The binder covers a long, mostly helical face of its target, a predicted transcriptional regulator from Clostridium. Aromatic and aliphatic side chains fill the middle of this face, charged residues line its rim, and a proline-containing loop lies at one end. The binder, 66 residues long, lays two helices across it. All structures and outcomes come from a model that predicts and scores each variant's interface; none is measured.

Target sequence: MIGTAIKEAREEKGMTQQELGQMSFLSDKTISAIETGRRNLTKDNLRIICKELDNPFIYFQAASEVTGDVFNINWLDGEAADLHRAAVREKVVEEFDEAIQAISLVKTSKNPKTCTMEDVQNIVESIQETIDVYNASAIYIAVMCKEFNLNIQEMFKVQKEKLISRKYIKR

Starting binder sequence: MSSSEDEEERREIIRKARLLIDLFNEQKDWLVRLFRERGDDKSAEKVEFFFDAIIFILEFLVDLLS

Predicted starting complex, target first:
């Protein structure tokens, strides 16, 4: 839930609901309702809260909810979650290696109509490892942006302009 | 920790990310074709969106580390 991500980010900064409300121009009762899921976030309130908390994980949780958990970053909410820069970097390398290995087993030159059960299992595993790459990469980007005080919204805006200039996407 | 070790880890991440971008583009094209041949355009669109999102994240990661 996005409200849980907001609460955790606020508590990490040692901030009360009243303090967050003051900085985001919302009442403490509104912050409480957002954090408990009793009130939906508007896009404008989300932007302000994320700016004040300076925590990009809130955006990734919002993406998960909009897509029906397709981009879920659940490993961050476990008791053993380790967000130290070195541990996150090591996880990225590990997931990249696993994805490269899993994809090497997928026979993309083969006609889809002739796929065996083993081929289907390899495809499923490659997709699962692709999801792990997404999660690890998103987390690493978030940790690096937080570590170096980079605004993730501005960084994604810069990246979009680079992709446009390289002709990968249209304006 | 040594700045030389940090630099090597960064180069390793960049190298692997670029390899994955190429592999994900190939896999995206194959899976999109698979779903469209089966008349499942909805799944093809979701697969295309997913792979485009992960490729965007990896391109961003490469640029961030470069």
């Amino acid at each position: 839930m996005i409200g849980t991500a907001i609460k955790e980010a606020r508590e990490e900064k040692g901030m009360t609901q009243q303090e967050l409300g003051q900085m985001s121009f919302l009442s403490d009762k509104t912050i409480s309702a957002i954090e408990t899921g009793r009130r939906n976030l508007t896009k404008d309130n989300l932007r302000i809260i994320c700016k004040e908390l300076d925590n990009p994980f809130i955006y990734f949780q919002a993406a998960s909810e909009v897509t029906g958990d397709v981009f879920n970053i659940n490993w961050l909410d476990g008791e053993a979650a380790d967000l130290h820069r070195a541990a996150v970097r090591e996880k990225v390398v590990e997931e990249f290696d696993e994805a490269i290995q899993a994809i090497s087993l997928v026979k993309t030159s083969k006609n889809p109509k002739t796929c065996t059960m083993e081929d289907v299992q390899n495809i499923v595993e490659s997709i699962q490892e692709t999801i792990d790459v997404y999660n690890a990469s998103a987390i690493y980007i978030a940790v690096m942006c937080k570590e170096f005080n980079l605004n993730i919204q501005e960084m994604f805006k810069v990246q979009k302009e680079k992709l446009i200039s390289r002709k990968y996407i249209k304006r | 920790m040594s700045s030389s070790e940090d630099e090597e880890e960064r180069r390793e991440i960049i190298r692997k990310a670029r390899l994955l971008i190429d592999l994900f583009n190939e896999q995206k094209d194959w899976l999109v074709r698979l779903f469209r041949e089966r008349g499942d355009d909805k799944s093809a669109e979701k697969v295309e969106f997913f792979f485009d999102a992960i490729i965007f994240i990896l391109e961003f990661l490469v640029d961030l580390l470069s």

Binder helix 1 runs from target R89 past F96, I100 and I103 to the T108–P112 loop. Helix 2 returns over target T130, Y134, I141 and F156. Each design is made from, and compared with, the baseline: the best design so far, initially the starting binder.

## Design 1: positions 19 and 57

L19I+I57A scores far below the baseline. Originally, binder L19 rests against target I100, and I57 against target Y134, S137 and I141. Alanine would leave much of the latter patch uncovered, but the model cannot place this variant reliably, and either change could be responsible.

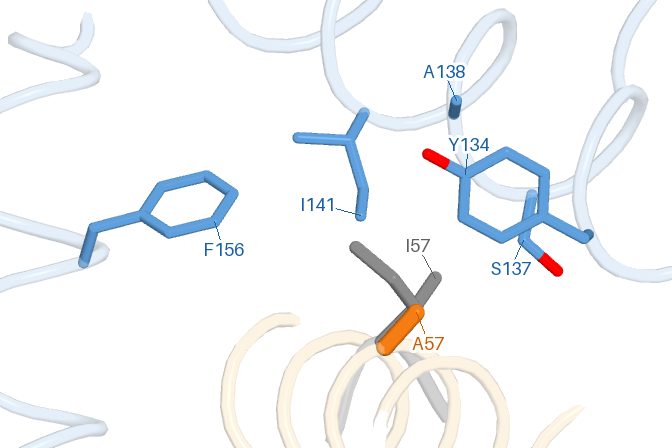
I57A near target Y134, S137 and I141, with the old side chain gray, the new one orange and target residues blue. Each close-up shows one of several predicted models, with close polar atoms joined by dashes; a bond that most other predictions lack is treated as absent in the text.

## Design 2: position 24

F24Y scores above the starting binder and becomes the baseline. The ring, midway along helix 1, stays against target I103 and T130, leaves V133 and gains a hydrogen bond to T130. On helix 2, F50 picks up target I127 and L64 picks up I141 and M144, while F49 loses F71. The gain could stem from pairing with the threonine hydroxyl or from this wider repacking.

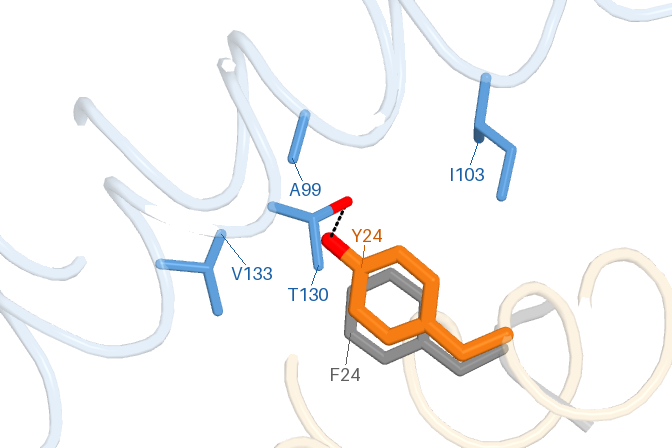
F24Y beside target I103, T130 and V133.

## Design 3: position 64

L64V makes binding much less likely, by the model. Near the end of helix 2, leucine lies against target I141 and M144, whereas valine only grazes M155. Binder L61 also loses target I141, and Q27 loses I103. Valine is probably too short for this hydrophobic patch, and its branching near the backbone is less suited to a helix.

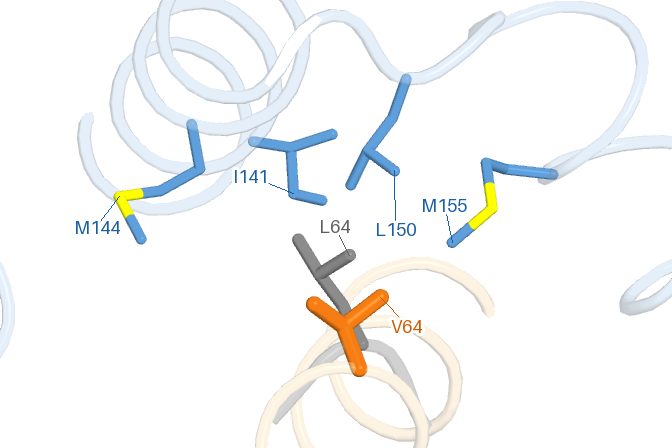
L64V among target I141, M144 and M155.

## Design 4: positions 25 and 56

N25E+F56M scores about level with the baseline and is not kept. Binder position 25 gives up only a marginal contact with target Y168. At 56, methionine retains target L163, trades F156 and K160 for K162 and R166, and meets Q159 through a backbone hydrogen bond. The new contacts may offset those of the ring.

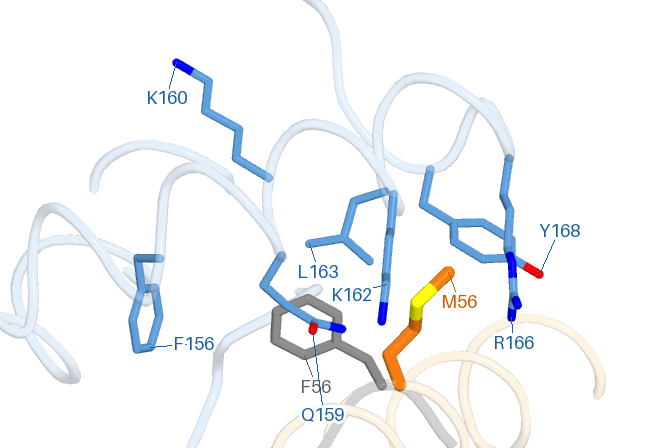
F56M with target F156, Q159, K162, L163 and R166.

## Design 5: positions 12 and 30

With E12W+W30H, the design falls far below the baseline, and its placement is uncertain. Binder E12 has no stable partner to lose. W30, however, hydrogen-bonds to the target backbone at T108 and K110 and nestles against T108, P112, C115 and I123. The smaller, more polar histidine may cover this loop poorly, although harm from E12W cannot be excluded.

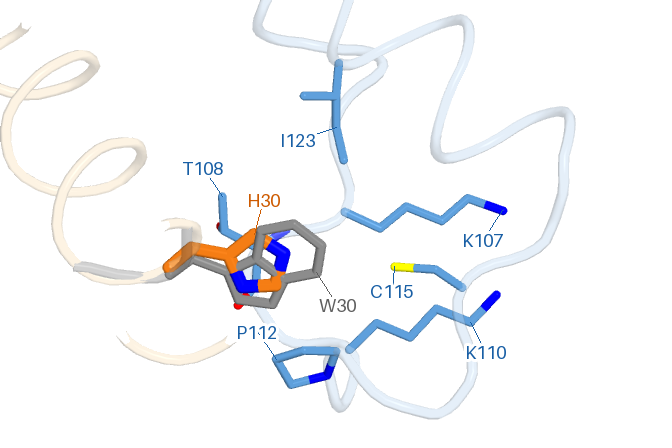
W30H laid onto the baseline's pose, near target T108, K110 and P112.

## Design 6: position 31

L31V scores far below the baseline. Leucine reaches from helix 1 to target I123, while valine finds no lasting contact. Binder Q27 and F50 also lose target I103 and I127, respectively, and new helix 2 contacts with F71 and F156 evidently do not compensate. As at position 64, leucine's reach and helical preference seem to matter.

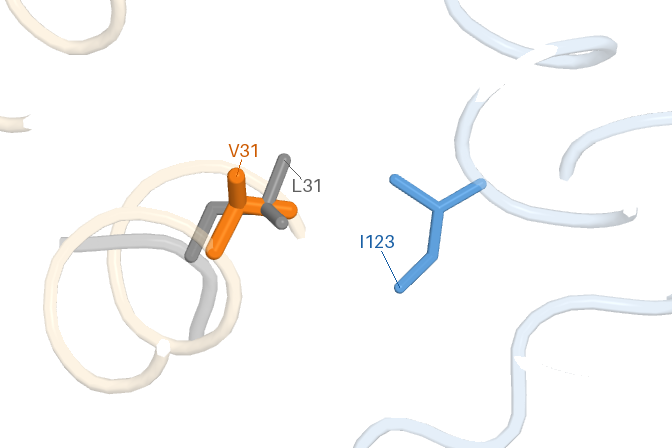
L31V next to target I123.

## Design 7: positions 30, 53, 56 and 57

By the model, W30F+A53S+F56M+I57F is much less likely to bind. Binder F30 still lies on the target loop but loses C115 and both backbone hydrogen bonds, since its ring has no donor. F57 keeps target Y134 while exchanging S137 and I141 for F156, and M56 retains only L163. Neither alanine nor serine at 53 engages the target consistently. The lost loop bonds and the bulk at 57 are plausible causes, but neither is isolated.

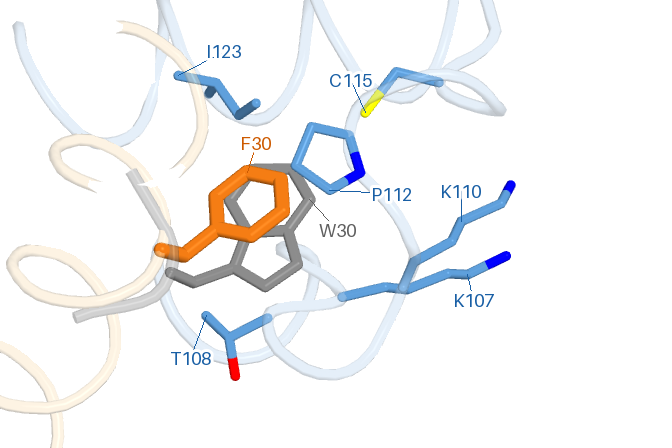
W30F at target T108, K110, P112 and I123.

## Design 8: positions 33 and 50

R33V+F50M scores below the baseline. The binder's F50 ring spans target F71, I127, T130 and I131, of which methionine keeps only I127. Valine at 33 also forfeits arginine's contact with target P112. Both changes reduce coverage of the target, so both may contribute.

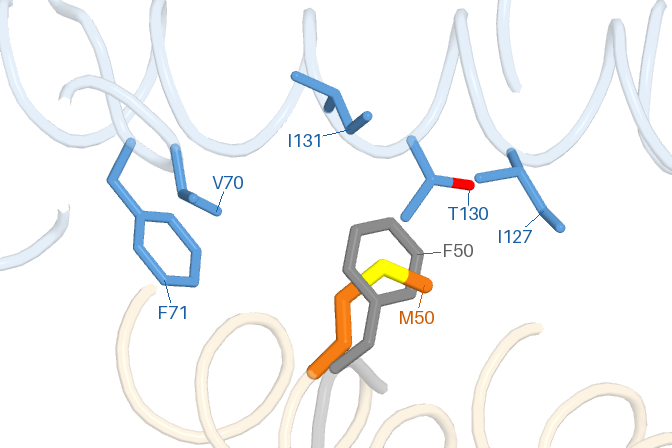
F50M among target F71, I127, T130 and I131.

## Design 9: positions 27 and 53

Q27E+A53N is more likely to bind, by the model, and both changes enter the baseline. Binder E27 preserves the hydrogen bond to target S126 but no longer touches I103. N53 reaches target F71, where the baseline's alanine has no stable contact. A carboxylate may be a better acceptor for the serine hydroxyl, or asparagine's added length may help; the two effects are not separated.

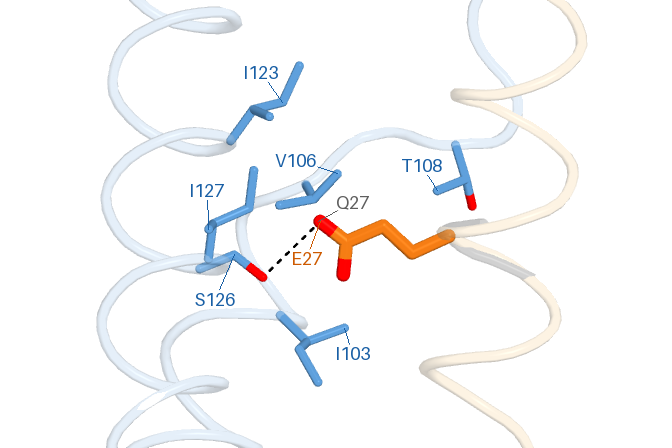
Q27E near target I103 and S126.

## Design 10: position 34

L34M leaves the score essentially unchanged, and the baseline stands. Both side chains rest on target P112 from the end of helix 1, suggesting that either flexible, nonpolar residue can cover the proline ring.

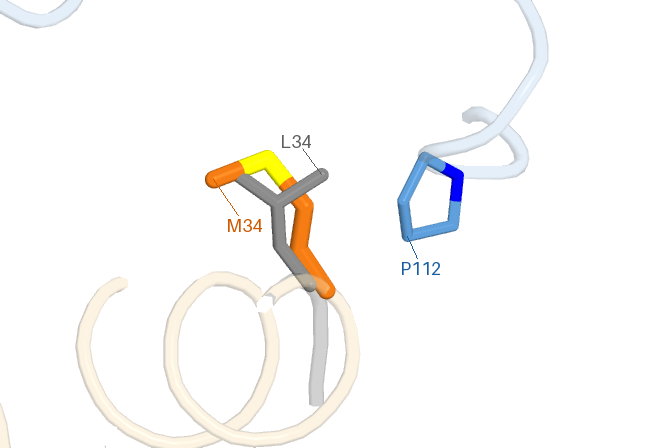
L34M beside target P112.

## Design 11: positions 9, 30, 34 and 57

E9Q+W30Y+L34M+I57L scores above the baseline, and all four changes are carried forward. Binder Q9 replaces a salt bridge to target R89 with a hydrogen bond and adds contact with V93. Y30 stays against target T108 and P112 and keeps the bond to the K110 backbone, giving up the T108 bond, C115 and I123. M34 still covers target P112.

On helix 2, L57 holds target Y134 and S137 and exchanges F156 for A138 and I141, while I54 loses target F71 and L58 loses V133. Leucine may fit the hollow beside target Y134 better, with tyrosine preserving enough of the loop interaction. L34M is neutral alone, but no single change can be credited.

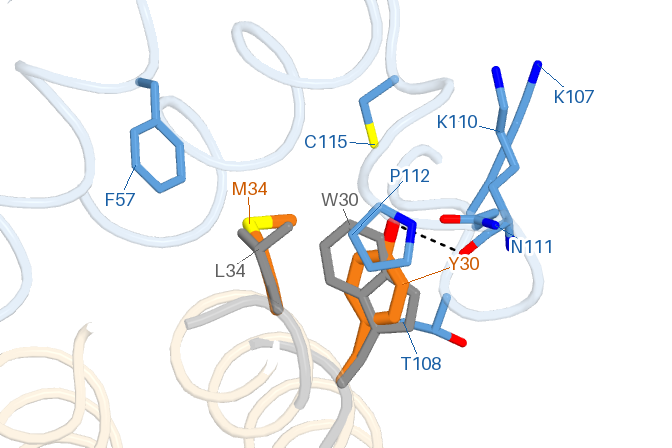
W30Y+L34M by target T108, K110 and P112.

## Design 12: positions 6 and 31

The model rates D6L+L31F less likely to bind than the baseline. Binder D6 forms a salt bridge with target R89, which leucine merely brushes. F31 touches target I123 just as leucine does, while binder E26 loses its packing against T108. The missing charge pair or the bulkier ring near the loop could each be the cause.

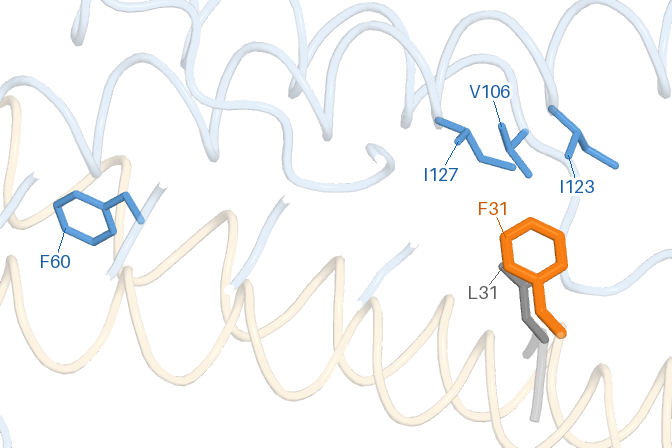
L31F with target V106, I123 and I127.

## Design 13: position 53

N53Y scores on a par with the baseline and is not adopted. In this baseline, asparagine only skims target T67, F71 and Y134. Tyrosine settles against the rings of F71 and Y134, and binder K16 gains packing with target D97. The added contacts bring no clear predicted benefit.

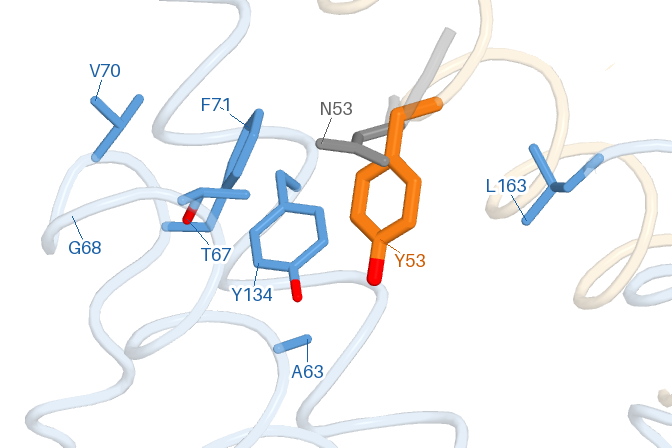
N53Y near target T67, F71 and Y134.

## Design 14: positions 6 and 63

D6M+D63W is about as likely to bind as the baseline, by the model, and is set aside. The salt bridges to target R89 and K162 both disappear: binder M6 grazes R85 and R89, and W63 leans on M155. These peripheral charge pairs may be dispensable, or tryptophan may compensate. This tentatively points to L31F as the costlier change in design 12.

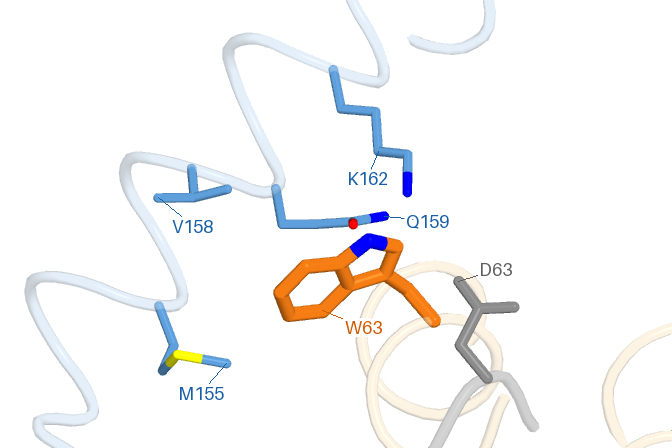
D63W beside target M155 and K162.

## Design 15: position 24

Y24L makes little difference to the score, so tyrosine stays. Leucine covers target I103 and T130 without the hydrogen bond. Binder L23 loses target I103, while K16, E27 and L58 gain packing against D97, V106 and V133, respectively. Nonpolar contact at 24 appears sufficient in this background.

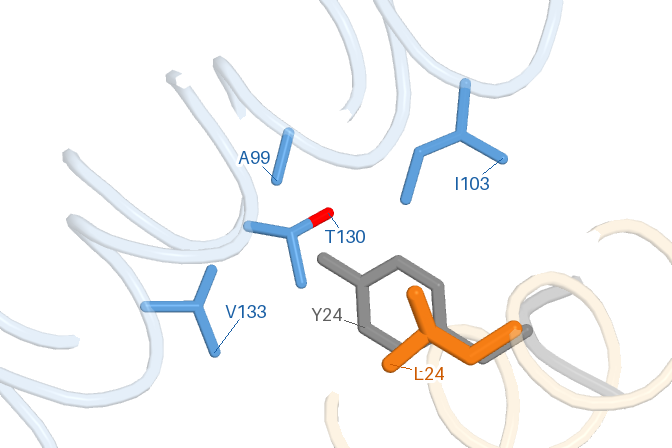
Y24L among target I103, T130 and V133.

## Design 16: positions 27, 35, 53 and 57

E27D+F35Y+N53D+L57V scores far below the baseline, and no dependable arrangement of the complex emerges. Aspartate at binder 27 may fall short of target S126, and valine may underfill the space L57 occupies by target Y134, S137, A138 and I141. D53 would put a charge near aromatic rings, whereas F35 has no regular target contact to lose. The individual effects remain unresolved.

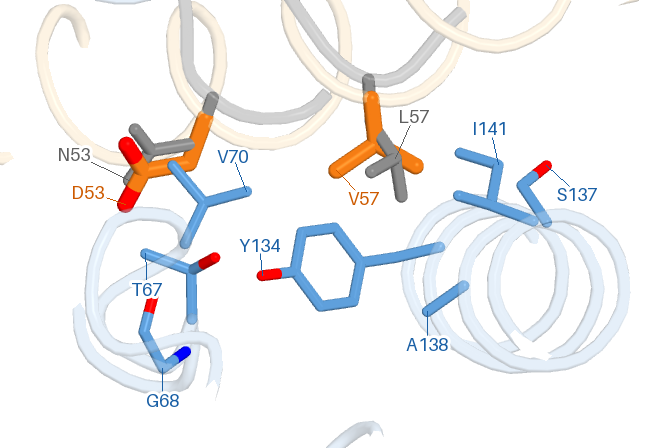
L57V+N53D laid onto the baseline's pose, near target T67, Y134, A138 and I141.

## Design 17: position 30

Y30K is much less likely to bind, by the model, which can no longer position the binder with confidence. Tyrosine offers a flat ring to target T108 and P112 and a hydrogen bond to the K110 backbone. Lysine can also donate hydrogen bonds, but it is flexible and charged, and would sit near target K107 and K110. A donor alone is apparently not enough.

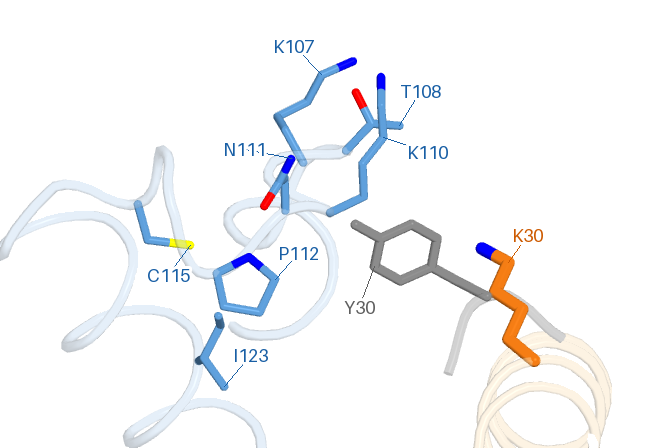
Y30K with target K107, T108, K110 and P112.

## Design 18: positions 35 and 60

F35Y+F60L roughly matches the baseline and is not retained. Binder position 35 makes no persistent target contact with either ring. Leucine at 60 keeps target I141 and M155 but lets go of F156 and Q159, while binder L65 gains M144. A smaller hydrophobic residue seems adequate here.

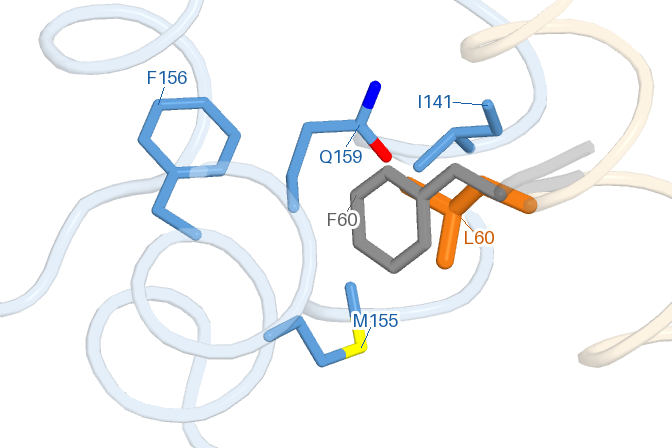
F60L among target I141, M155, F156 and Q159.

## Design 19: position 24

Y24F, a return to the starting residue, scores about the same as the baseline, which is kept. Phenylalanine loses the hydrogen bond to target T130 but still covers I103 and T130, and both it and binder L58 regain target V133. Tyrosine's advantage in design 2 therefore seems to depend on the surrounding sequence.

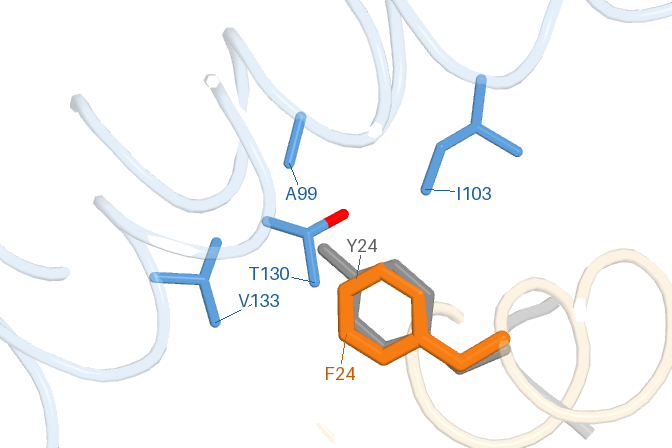
Y24F beside target I103, T130 and V133.

## The final design

Design 11 is the best overall. It carries E9Q+F24Y+Q27E+W30Y+L34M+A53N+I57L, scores far above the starting binder and has a confidently predicted interface.

Final binder sequence: MSSSEDEEQRREIIRKARLLIDLYNEEKDYLVRMFRERGDDKSAEKVEFFFDNIIFLLEFLVDLLS

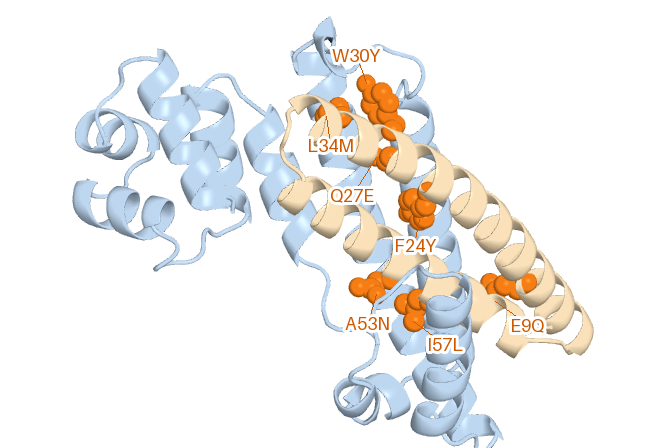
The whole final complex, with the target pale blue, the binder pale orange and side chains that differ from the start as orange spheres.

## What the target wants from a binder

The predictions favor hydrophobic side chains long enough to reach the target from both helices. The clearest cases are binder L31, against target I123, and L64, against I141 and M144: valine at either is very costly on its own. Evidence from combined changes also supports phenylalanine at 50, over target I127, T130 and I131, and leucine or isoleucine at 57, beside Y134. Binder I13, L20, I54 and L61 extend this nonpolar surface but are never varied.

At the target loop, the model prefers a large aromatic residue at binder 30 that can donate a hydrogen bond to the backbone, either tyrosine or tryptophan. Position 24 accepts tyrosine, phenylalanine or leucine in the final background. Glutamate at 27, bonded to target S126, is favored together with asparagine at 53. Positions 34, 53, 56 and 60 each tolerate an alternative, and the rim salt bridges from 6 and 63 can be exchanged for nonpolar contact with little predicted effect.

The changes to avoid are valine at 31 or 64 and lysine at 30. Less certainly, because each appears only alongside other changes, the predictions also disfavor histidine or phenylalanine at 30, phenylalanine at 31, methionine at 50, and alanine, valine or phenylalanine at 57.